# Designing an antibody Fv against RidA

The binder covers a patch of helices and neighbouring loops, together with the C-terminal tail, on the enamine deaminase RidA from Nocardiaceae. This surface mixes small alanines, charged side chains and exposed backbone. All structures and binding effects described here are predicted by computation, not measured.

Target sequence: MSITAANVNGIADAQSPYPAYVQDQQNIYVSGQVAFDDDGNIVGEGDPAKQTEVAIDRLARVLAAAGSDLDHVVSTTVYLTSADFGSEMNRVWRKKFGQHRPARATVIAGLLDDRLMVEITAIAVAFTKDSE

Starting binder: VH: EVQLVQSGAEVKKPGSSVKVSCKASGGNFGIYAFSWVRQAPGQGLEWMGGILIANGLTNYAQKFQGRVTITADESTSTAYMELSSLRSEDTAVYYCARDNLGVSSGSDSSVSWGQGTLVTVSS VL: NFMLTQPHSVSESPGKTVTISCTRSSGSIGRHYVYWYQQRPGSAPTTVIYRGSNRPSGVPDRFSGSIDSSSNSASLTISGLKTEDEADYYCQSINRRSLISVFGGGTKLTVL

Predicted complex (target, then binder):
Amino acid sequence: MSITAANVNGIADAQSPYPAYVQDQQNIYVSGQVAFDDDGNIVGEGDPAKQTEVAIDRLARVLAAAGSDLDHVVSTTVYLTSADFGSEMNRVWRKKFGQHRPARATVIAGLLDDRLMVEITAIAVAFTKDSE
Amino acid sequence: EVQLVQSGAEVKKPGSSVKVSCKASGGNFGIYAFSWVRQAPGQGLEWMGGILIANGLTNYAQKFQGRVTITADESTSTAYMELSSLRSEDTAVYYCARDNLGVSSGSDSSVSWGQGTLVTVSS
Amino acid sequence: NFMLTQPHSVSESPGKTVTISCTRSSGSIGRHYVYWYQQRPGSAPTTVIYRGSNRPSGVPDRFSGSIDSSSNSASLTISGLKTEDEADYYCQSINRRSLISVFGGGTKLTVL
Repeated sequence: MSITAANVNGIADAQSPYPAYVQDQQNIYVSGQVAFDDDGNIVGEGDPAKQTEVAIDRLARVLAAAGSDLDHVVSTTVYLTSADFGSEMNRVWRKKFGQHRPARATVIAGLLDDRLMVEITAIAVAFTKDSE
Repeated sequence: EVQLVQSGAEVKKPGSSVKVSCKASGGNFGIYAFSWVRQAPGQGLEWMGGILIANGLTNYAQKFQGRVTITADESTSTAYMELSSLRSEDTAVYYCARDNLGVSSGSDSSVSWGQGTLVTVSS
Repeated sequence: NFMLTQPHSVSESPGKTVTISCTRSSGSIGRHYVYWYQQRPGSAPTTVIYRGSNRPSGVPDRFSGSIDSSSNSASLTISGLKTEDEADYYCQSINRRSLISVFGGGTKLTVL
């Protein structure tokens, strides 16, 4: 039995209906990330580049807590509220992922607050365990 | 862009404790990992321990286990290292260093070092 | 329980190339991140290589890092040596999962 669910400070807590991530052996399933600060306030309103930056930084925070990083992301889904945000999202994406290119679906969808422009889900692989 | 500013030099007596602070400005504190590293006069760098901010994970070098405590306060963006039961051999410059472990290797990010804190242990 | 072994000192003339080795005594060097730091007398260390071969902004491209799995070692190579490169250089191995790490003993680089 190796399935665990975990919270991460500023991302999800005991009151949240979902954890920050679920881990099954080496696989890490990260809940959707949006542009919240640690208090749950939306940041980067009207700014899809800023919202992408914050969403990816929150993904990185969850991955660090799970013993992984952005270089170990294998699959992603990006939800945009408008196709017009695609180029700015891609610019930030390239900066954040560097030479790593995870699989990605990008789709147009409504988000739960109309100020949100970008949401990102991810599946990553944990670092190989070592007794060190 | 990210600066680490440590607390000032301290003079301590054997048997006492010291707590060194490391305040980070800029960047996203929640994705940092902090290491504490010391350097005795004329000696090399020695890792003491570290903390991952995202989940509070801490680990210490075996040599310091039981004497060192590393903590952080997200509200002030500050990491701390406390070393107890001080001896003259603990006289050293103590550094904090910060890494972004969750980010990509290709991102514009690197390890940053604080300026160092001299701790002198003498009677 | 492992050590990182560096030569105690190296020297070379301005304009030439020097390589500083960092050999891991047990376990694979390639399974962990390797960092390289420069330290001038009286100053805090600065990072010249992170995560094996990456160079921070502001570090000249004449600094490069590499990993050789067959010798279980990392190397810092400095080409086009300048007198300002005279410093102590440390390697570090860090376990990204546990944060546990070890420093090499350091190498004094003299530029003749």

Numbering runs sequentially along each chain. Binder residues are marked heavy or light, and all others belong to the target. Each mutant is made from the running best, initially the starting binder.

## Heavy G102V

Heavy Gly102, in CDR-H3, forms a backbone-to-backbone hydrogen bond with target Leu70. What happens when it becomes valine?

Result: The mutant is predicted to bind worse and is set aside. No reliable pose emerges, but a branched side chain may hinder the close approach of the backbones.

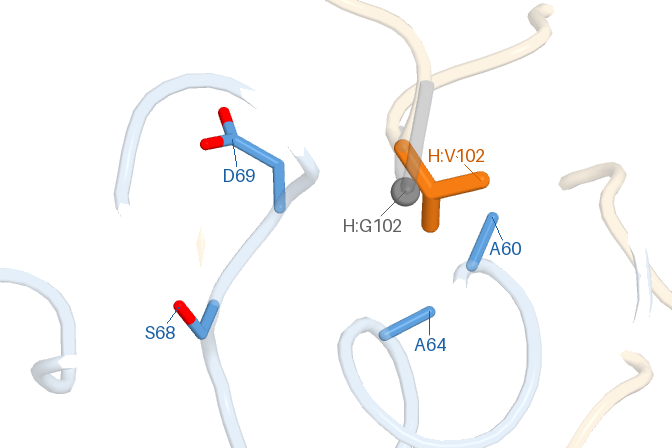
Heavy G102V, with the old residue gray, the new one orange, and target Ala60, Ala64, Ser68 and Asp69 blue. Dashes in these pictures mark polar contacts in a single prediction; the text counts only contacts that most of the models share.

## Heavy V103R

Heavy Val103, also in CDR-H3, grazes target Ala60, Asp69 and Leu70. How does arginine fare here?

Result: Predicted binding is greatly reduced, so valine stays. The complex cannot be modelled with confidence; arginine may be too long for this spot, despite the nearby acid.

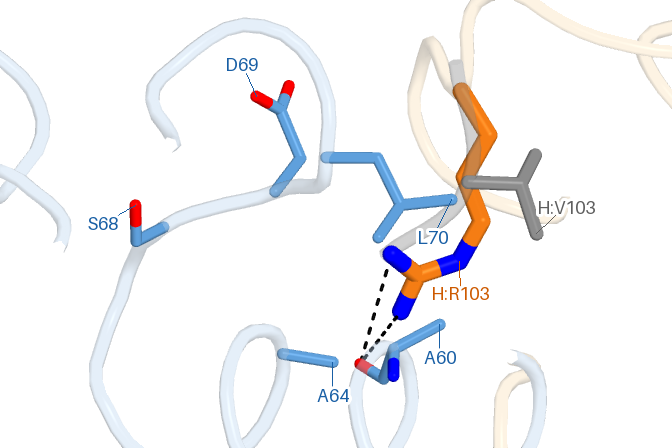
Heavy V103R with target Ala60, Ala64, Asp69 and Leu70.

## Light S98G

Light Ser98, in CDR-L3, has no lasting target contact. What does changing it to glycine do?

Result: The mutant ranks lower and is dropped. Its placement is uncertain and contacts offer no explanation, though glycine might loosen the loop.

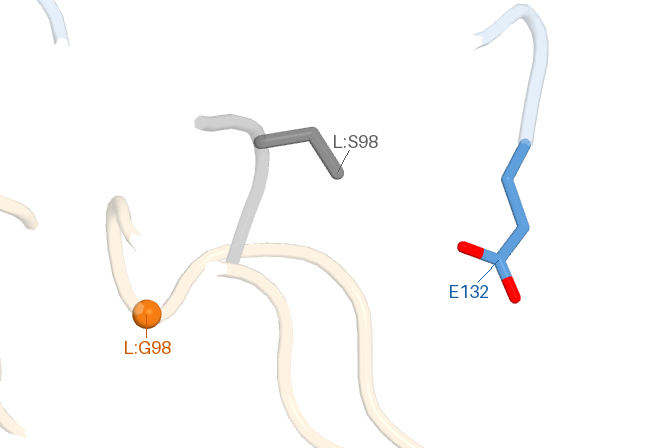
Light S98G, overlaid on the earlier pose, with target Glu132.

## Heavy N55M/S105H

Heavy Asn55, in CDR-H2, rests against target Ala65 and hydrogen-bonds to its backbone. Heavy Ser105, in CDR-H3, bonds to Asp71 through backbone and side chain. What if they become methionine and histidine?

Result: This is a far poorer predicted binder, with no dependable pose, and is discarded. Replacing small polar groups may disrupt hydrogen bonding, but either mutation could be responsible.

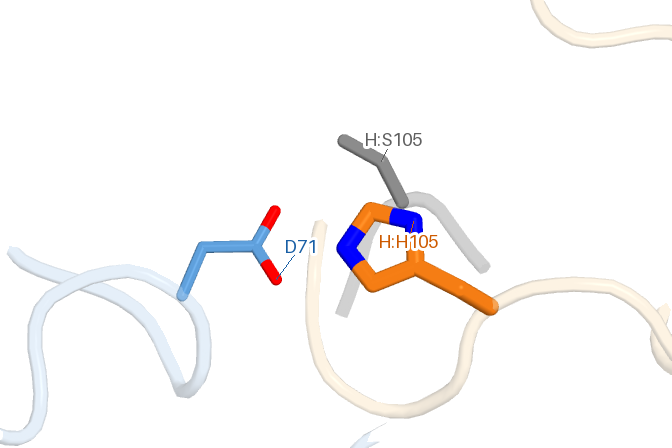
Heavy S105H, overlaid on the earlier pose, with target Asp71.

## Heavy L57K/D99M

Neither heavy Leu57 in CDR-H2 nor heavy Asp99 in CDR-H3 consistently touches the target. Do lysine and methionine change anything?

Result: Predicted binding is improved, and this mutant becomes the running best. Neither new residue makes steady contact, but heavy Ala54 gains a backbone-to-backbone hydrogen bond with Asn9. The pair may reshape the loops, or its added positive charge may suit the target's acidic residues. Neither mutation can be credited alone.

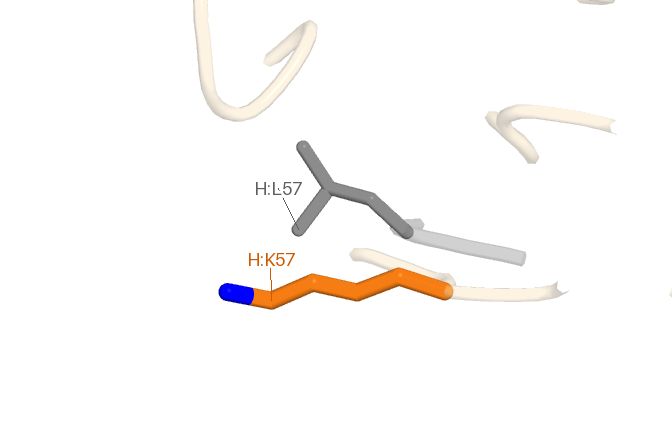
Heavy L57K, with no target residue near enough to draw.

## Heavy S107G

Heavy Ser107, in CDR-H3, brushes target Lys95 and Lys96. What follows from removing its side chain?

Result: The mutant is predicted to bind worse, so serine remains. Glycine skims Lys95 and Gly98, heavy Gly102 and heavy Val103 engage Lys96, and heavy Ile31 shifts from Arg61 to Asp57. The backbone bonds to Leu70 and Asn9 disappear, suggesting that a more flexible loop lets the interface slip.

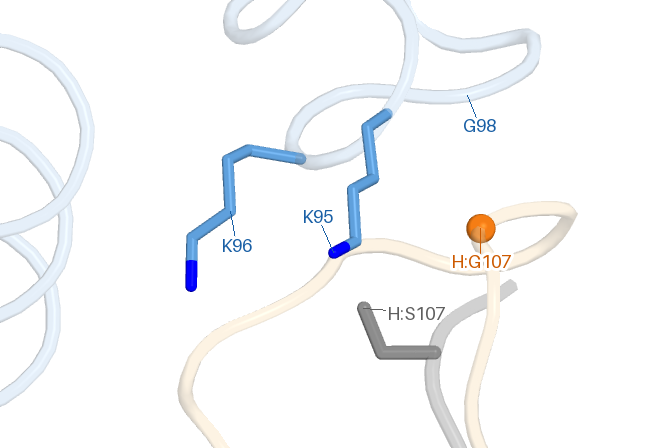
Heavy S107G with target Lys95, Lys96 and Gly98.

## Heavy G102T

Heavy Gly102 pairs its backbone with that of target Leu70. How does threonine compare?

Result: It ranks far lower and is rejected. Threonine leans on Ala60, the Leu70 bond is gone, and heavy Ser105 loses its side-chain bond to Asp71. As with valine, there is probably too little room for a branched residue.

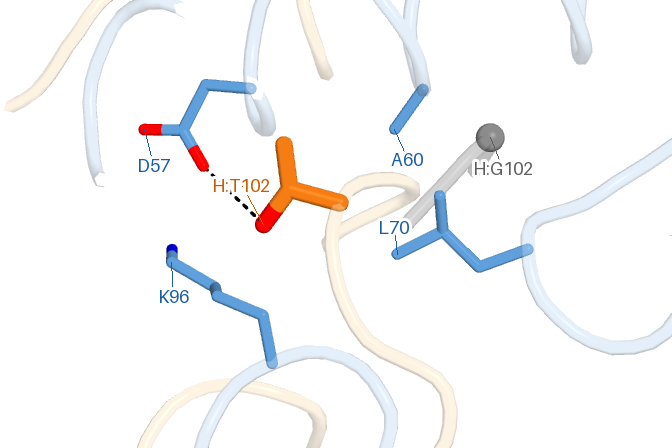
Heavy G102T, the old binder overlaid on the new pose, with target Asp57, Ala60, Leu70 and Lys96.

## Heavy S107A

What if heavy Ser107, lightly touching target Lys95 and Lys96, becomes alanine?

Result: Predicted binding is essentially unchanged, and serine is kept. Alanine brushes the same lysines, while light Arg97 loses its hydrogen bond to Phe127 and its contact with Lys129. The hydroxyl seems dispensable here, which supports flexibility as glycine's drawback.

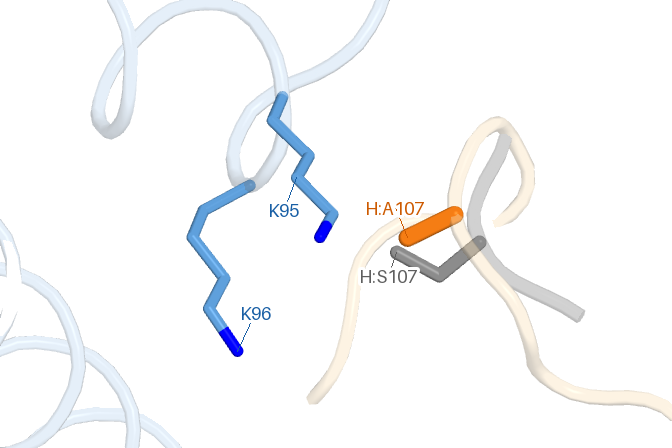
Heavy S107A with target Lys95 and Lys96.

## Light S28I

Light Ser28, in CDR-L1, makes no stable target contact. What is the effect of isoleucine?

Result: The mutant ranks about level and is not adopted. Isoleucine just reaches Asp130, and light Arg97 leaves Lys129. This position is probably too peripheral to contribute much.

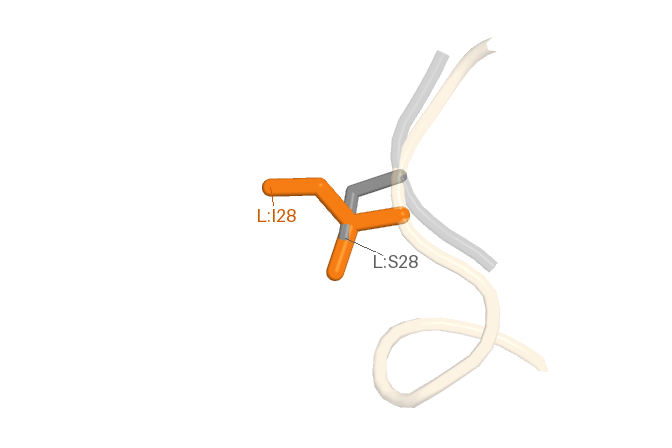
Light S28I, with no target residue near enough to draw.

## Heavy G106S

Heavy Gly106, in CDR-H3, has no regular partner on the target. What does serine do here?

Result: The mutant is a better predicted binder and takes over as the running best. Serine settles against Gln99 and hydrogen-bonds to its backbone. This contact, perhaps helped by a stiffer loop, appears to outweigh the accompanying loss of heavy Ser105's side-chain bond to Asp71.

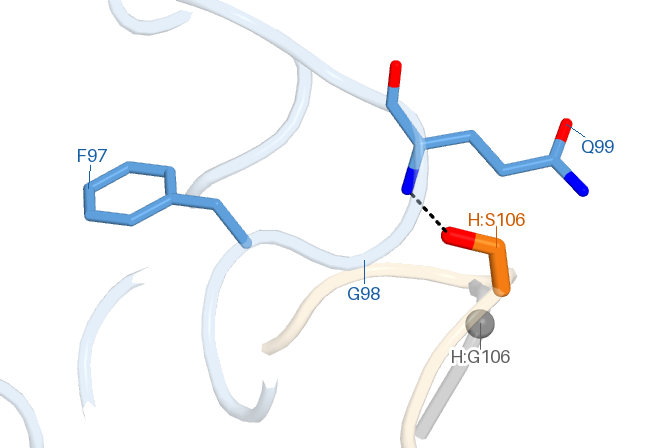
Heavy G106S with target Phe97, Gly98 and Gln99.

## Heavy N28D

Heavy Asn28, in CDR-H1, grazes target Asp57. How does a negative charge fare?

Result: Predicted binding stays about the same, and asparagine is retained. Aspartate forms a salt bridge with Arg61 but sits near the like-charged Asp38, and heavy Glu74 loses its own bridge to Arg61. Heavy Ala54 bonds further with Asn9, while heavy Ile31's contact with Ala60 and light Arg97's hydrogen bond to Phe127 vanish. Gains and losses plausibly cancel.

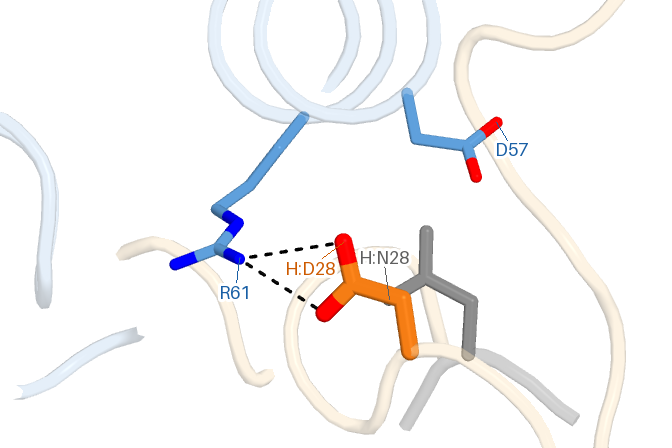
Heavy N28D with target Asp57 and Arg61.

## Light N95Q

In the running best, light Asn95 of CDR-L3 hydrogen-bonds to target Asp130. Does lengthening it to glutamine matter?

Result: The ranking is similar, so the running best stands. Glutamine lies against Asp130 without the bond, and heavy Ala54 loses touch with Arg61. That hydrogen bond apparently contributes little.

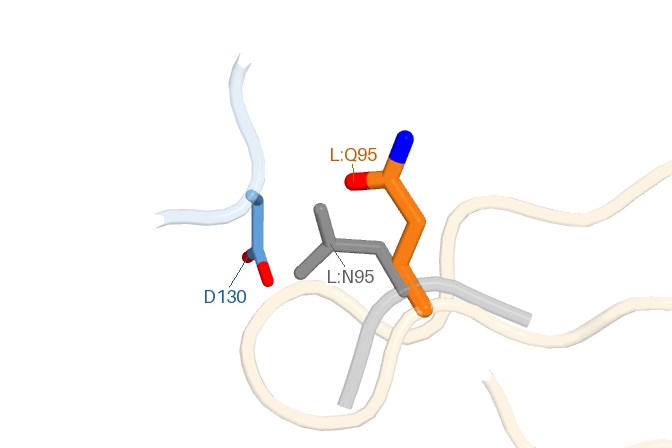
Light N95Q with target Asp130.

## Light R31K

Light Arg31, in CDR-L1, hydrogen-bonds to the backbone of target Lys129. How does lysine compare?

Result: It is predicted to bind about equally well and is not carried forward. Lysine rests on Asp130 instead, so a positive charge near the acidic tail may suffice.

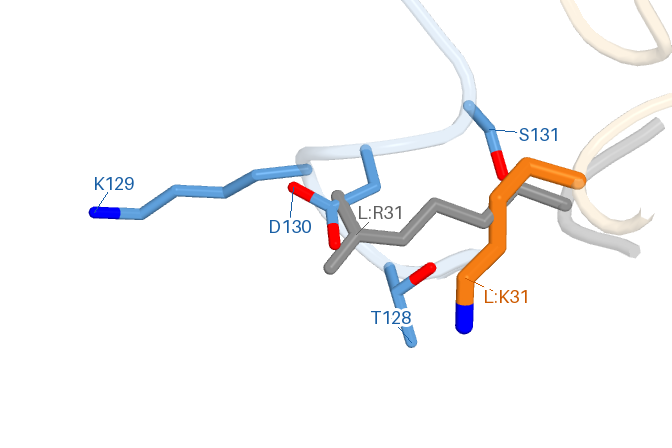
Light R31K with target Thr128, Lys129, Asp130 and Ser131.

## Heavy S105Y/light R96Y

Heavy Ser105 bonds through its backbone to target Asp71, and light Arg96, in CDR-L3, lies against Phe127. What if both become tyrosine?

Result: Predicted binding is reduced, and the pair is dropped. Those contacts persist and heavy Tyr105 also presses on Asp71, so the contacts explain neither the decline nor which mutation causes it.

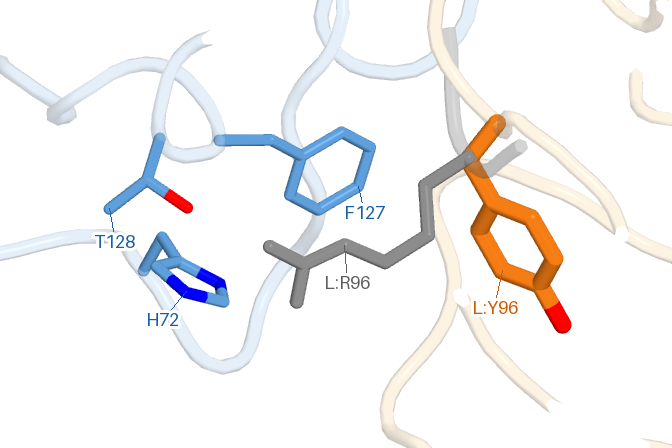
Light R96Y with target His72, Phe127 and Thr128.

## Heavy L101P/light R96Q

Heavy Leu101, in CDR-H3, skims target Ala60 and Ala64, while light Arg96 contacts Phe127. What do proline and glutamine bring?

Result: Predicted binding is roughly unchanged, and neither is adopted. Proline sits against Ala64, and glutamine still meets Phe127. Heavy Ile31 trades Ala60 for Asp57, and hydrogen bonds to Asn9 and Asp71 are added. Extra contacts evidently need not raise the ranking.

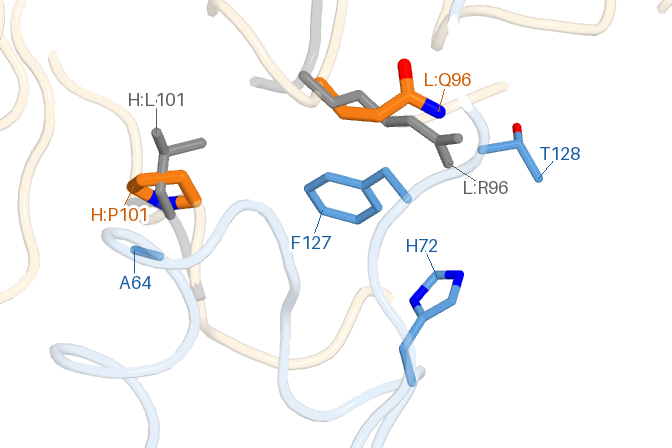
Heavy L101P/light R96Q with target Ala64, His72, Phe127 and Thr128.

## Heavy A54Q

Heavy Ala54, in CDR-H2, sits against target Arg61 and Ala65 and shares a backbone hydrogen bond with Asn9. What happens with glutamine?

Result: The mutant is a poorer predicted binder, so alanine stays. Glutamine keeps these contacts, bonds further with Asn9 and reaches Ala64, but heavy Leu52 loses Ala64 and heavy Asn55 loses Ala65. The larger residue seems to displace its neighbours from the helix.

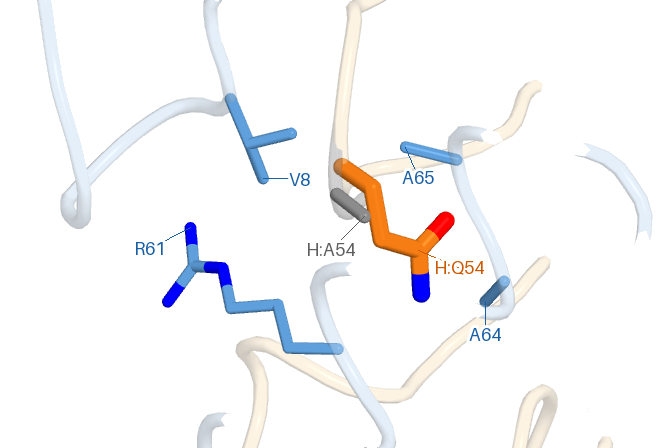
Heavy A54Q with target Val8, Arg61, Ala64 and Ala65.

## Heavy S105R/light R97W

Heavy Ser105 has its backbone bond to target Asp71. Light Arg97, in CDR-L3, lies along Phe127 and hydrogen-bonds to its backbone. How do arginine and tryptophan fare in their places?

Result: The mutant ranks far lower, lacks a reliable pose and is discarded. Crowding near Asp71 or loss of the arginine's bond to Phe127 could be responsible.

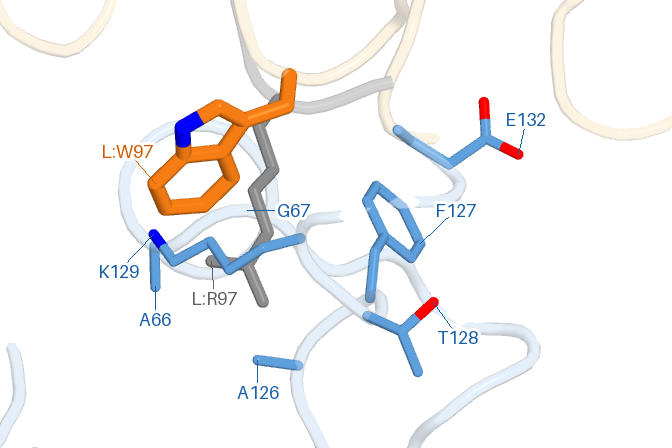
Light R97W with target Ala126, Phe127, Thr128 and Lys129.

## The final design

The overall best carries heavy L57K/D99M/G106S and is predicted to bind far better than the start, with moderate confidence in its modelled interface.

Final binder: VH: EVQLVQSGAEVKKPGSSVKVSCKASGGNFGIYAFSWVRQAPGQGLEWMGGILIANGKTNYAQKFQGRVTITADESTSTAYMELSSLRSEDTAVYYCARMNLGVSSSSDSSVSWGQGTLVTVSS VL: NFMLTQPHSVSESPGKTVTISCTRSSGSIGRHYVYWYQQRPGSAPTTVIYRGSNRPSGVPDRFSGSIDSSSNSASLTISGLKTEDEADYYCQSINRRSLISVFGGGTKLTVL

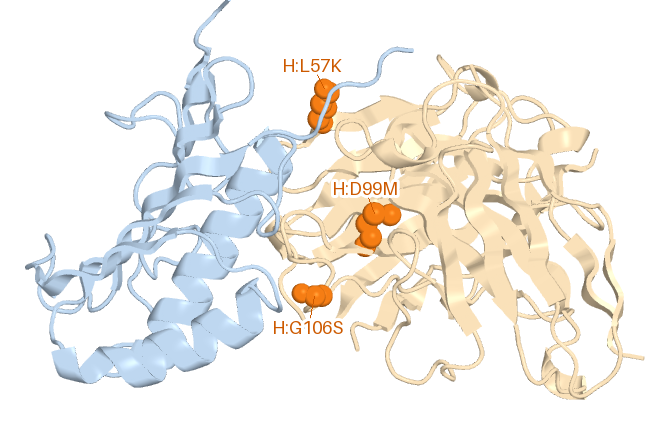
The final complex, target pale blue and binder pale orange, with the side chains changed from the start as orange spheres.

## What this target wants

The predictions favor a compact CDR-H3 that hydrogen-bonds to exposed target backbone: heavy Gly102 to Leu70, heavy Ser104 to Phe97 and heavy Ser106 to Gln99, with heavy Ser104 and heavy Ser105 also engaging Asp71. Along the helix from Ala60 to Ala65, they favor nonpolar heavy Ile31 and heavy Leu52 beside a small heavy Ala54 and polar heavy Asn55. Heavy Lys57 and heavy Met99 are favored as a pair, apparently indirectly.

In the final model, light Tyr33 and light Arg51 meet Asp69, light Arg96 and light Arg97 cover Phe127, and polar light residues line the tail, where conservative swaps are tolerated.

The predictions argue against branched residues at heavy 102, arginine at heavy 103, glutamine at heavy 54, and glycine at heavy 107 or light 98. Large residues at heavy 105 are also suspect, although they appear only alongside other mutations.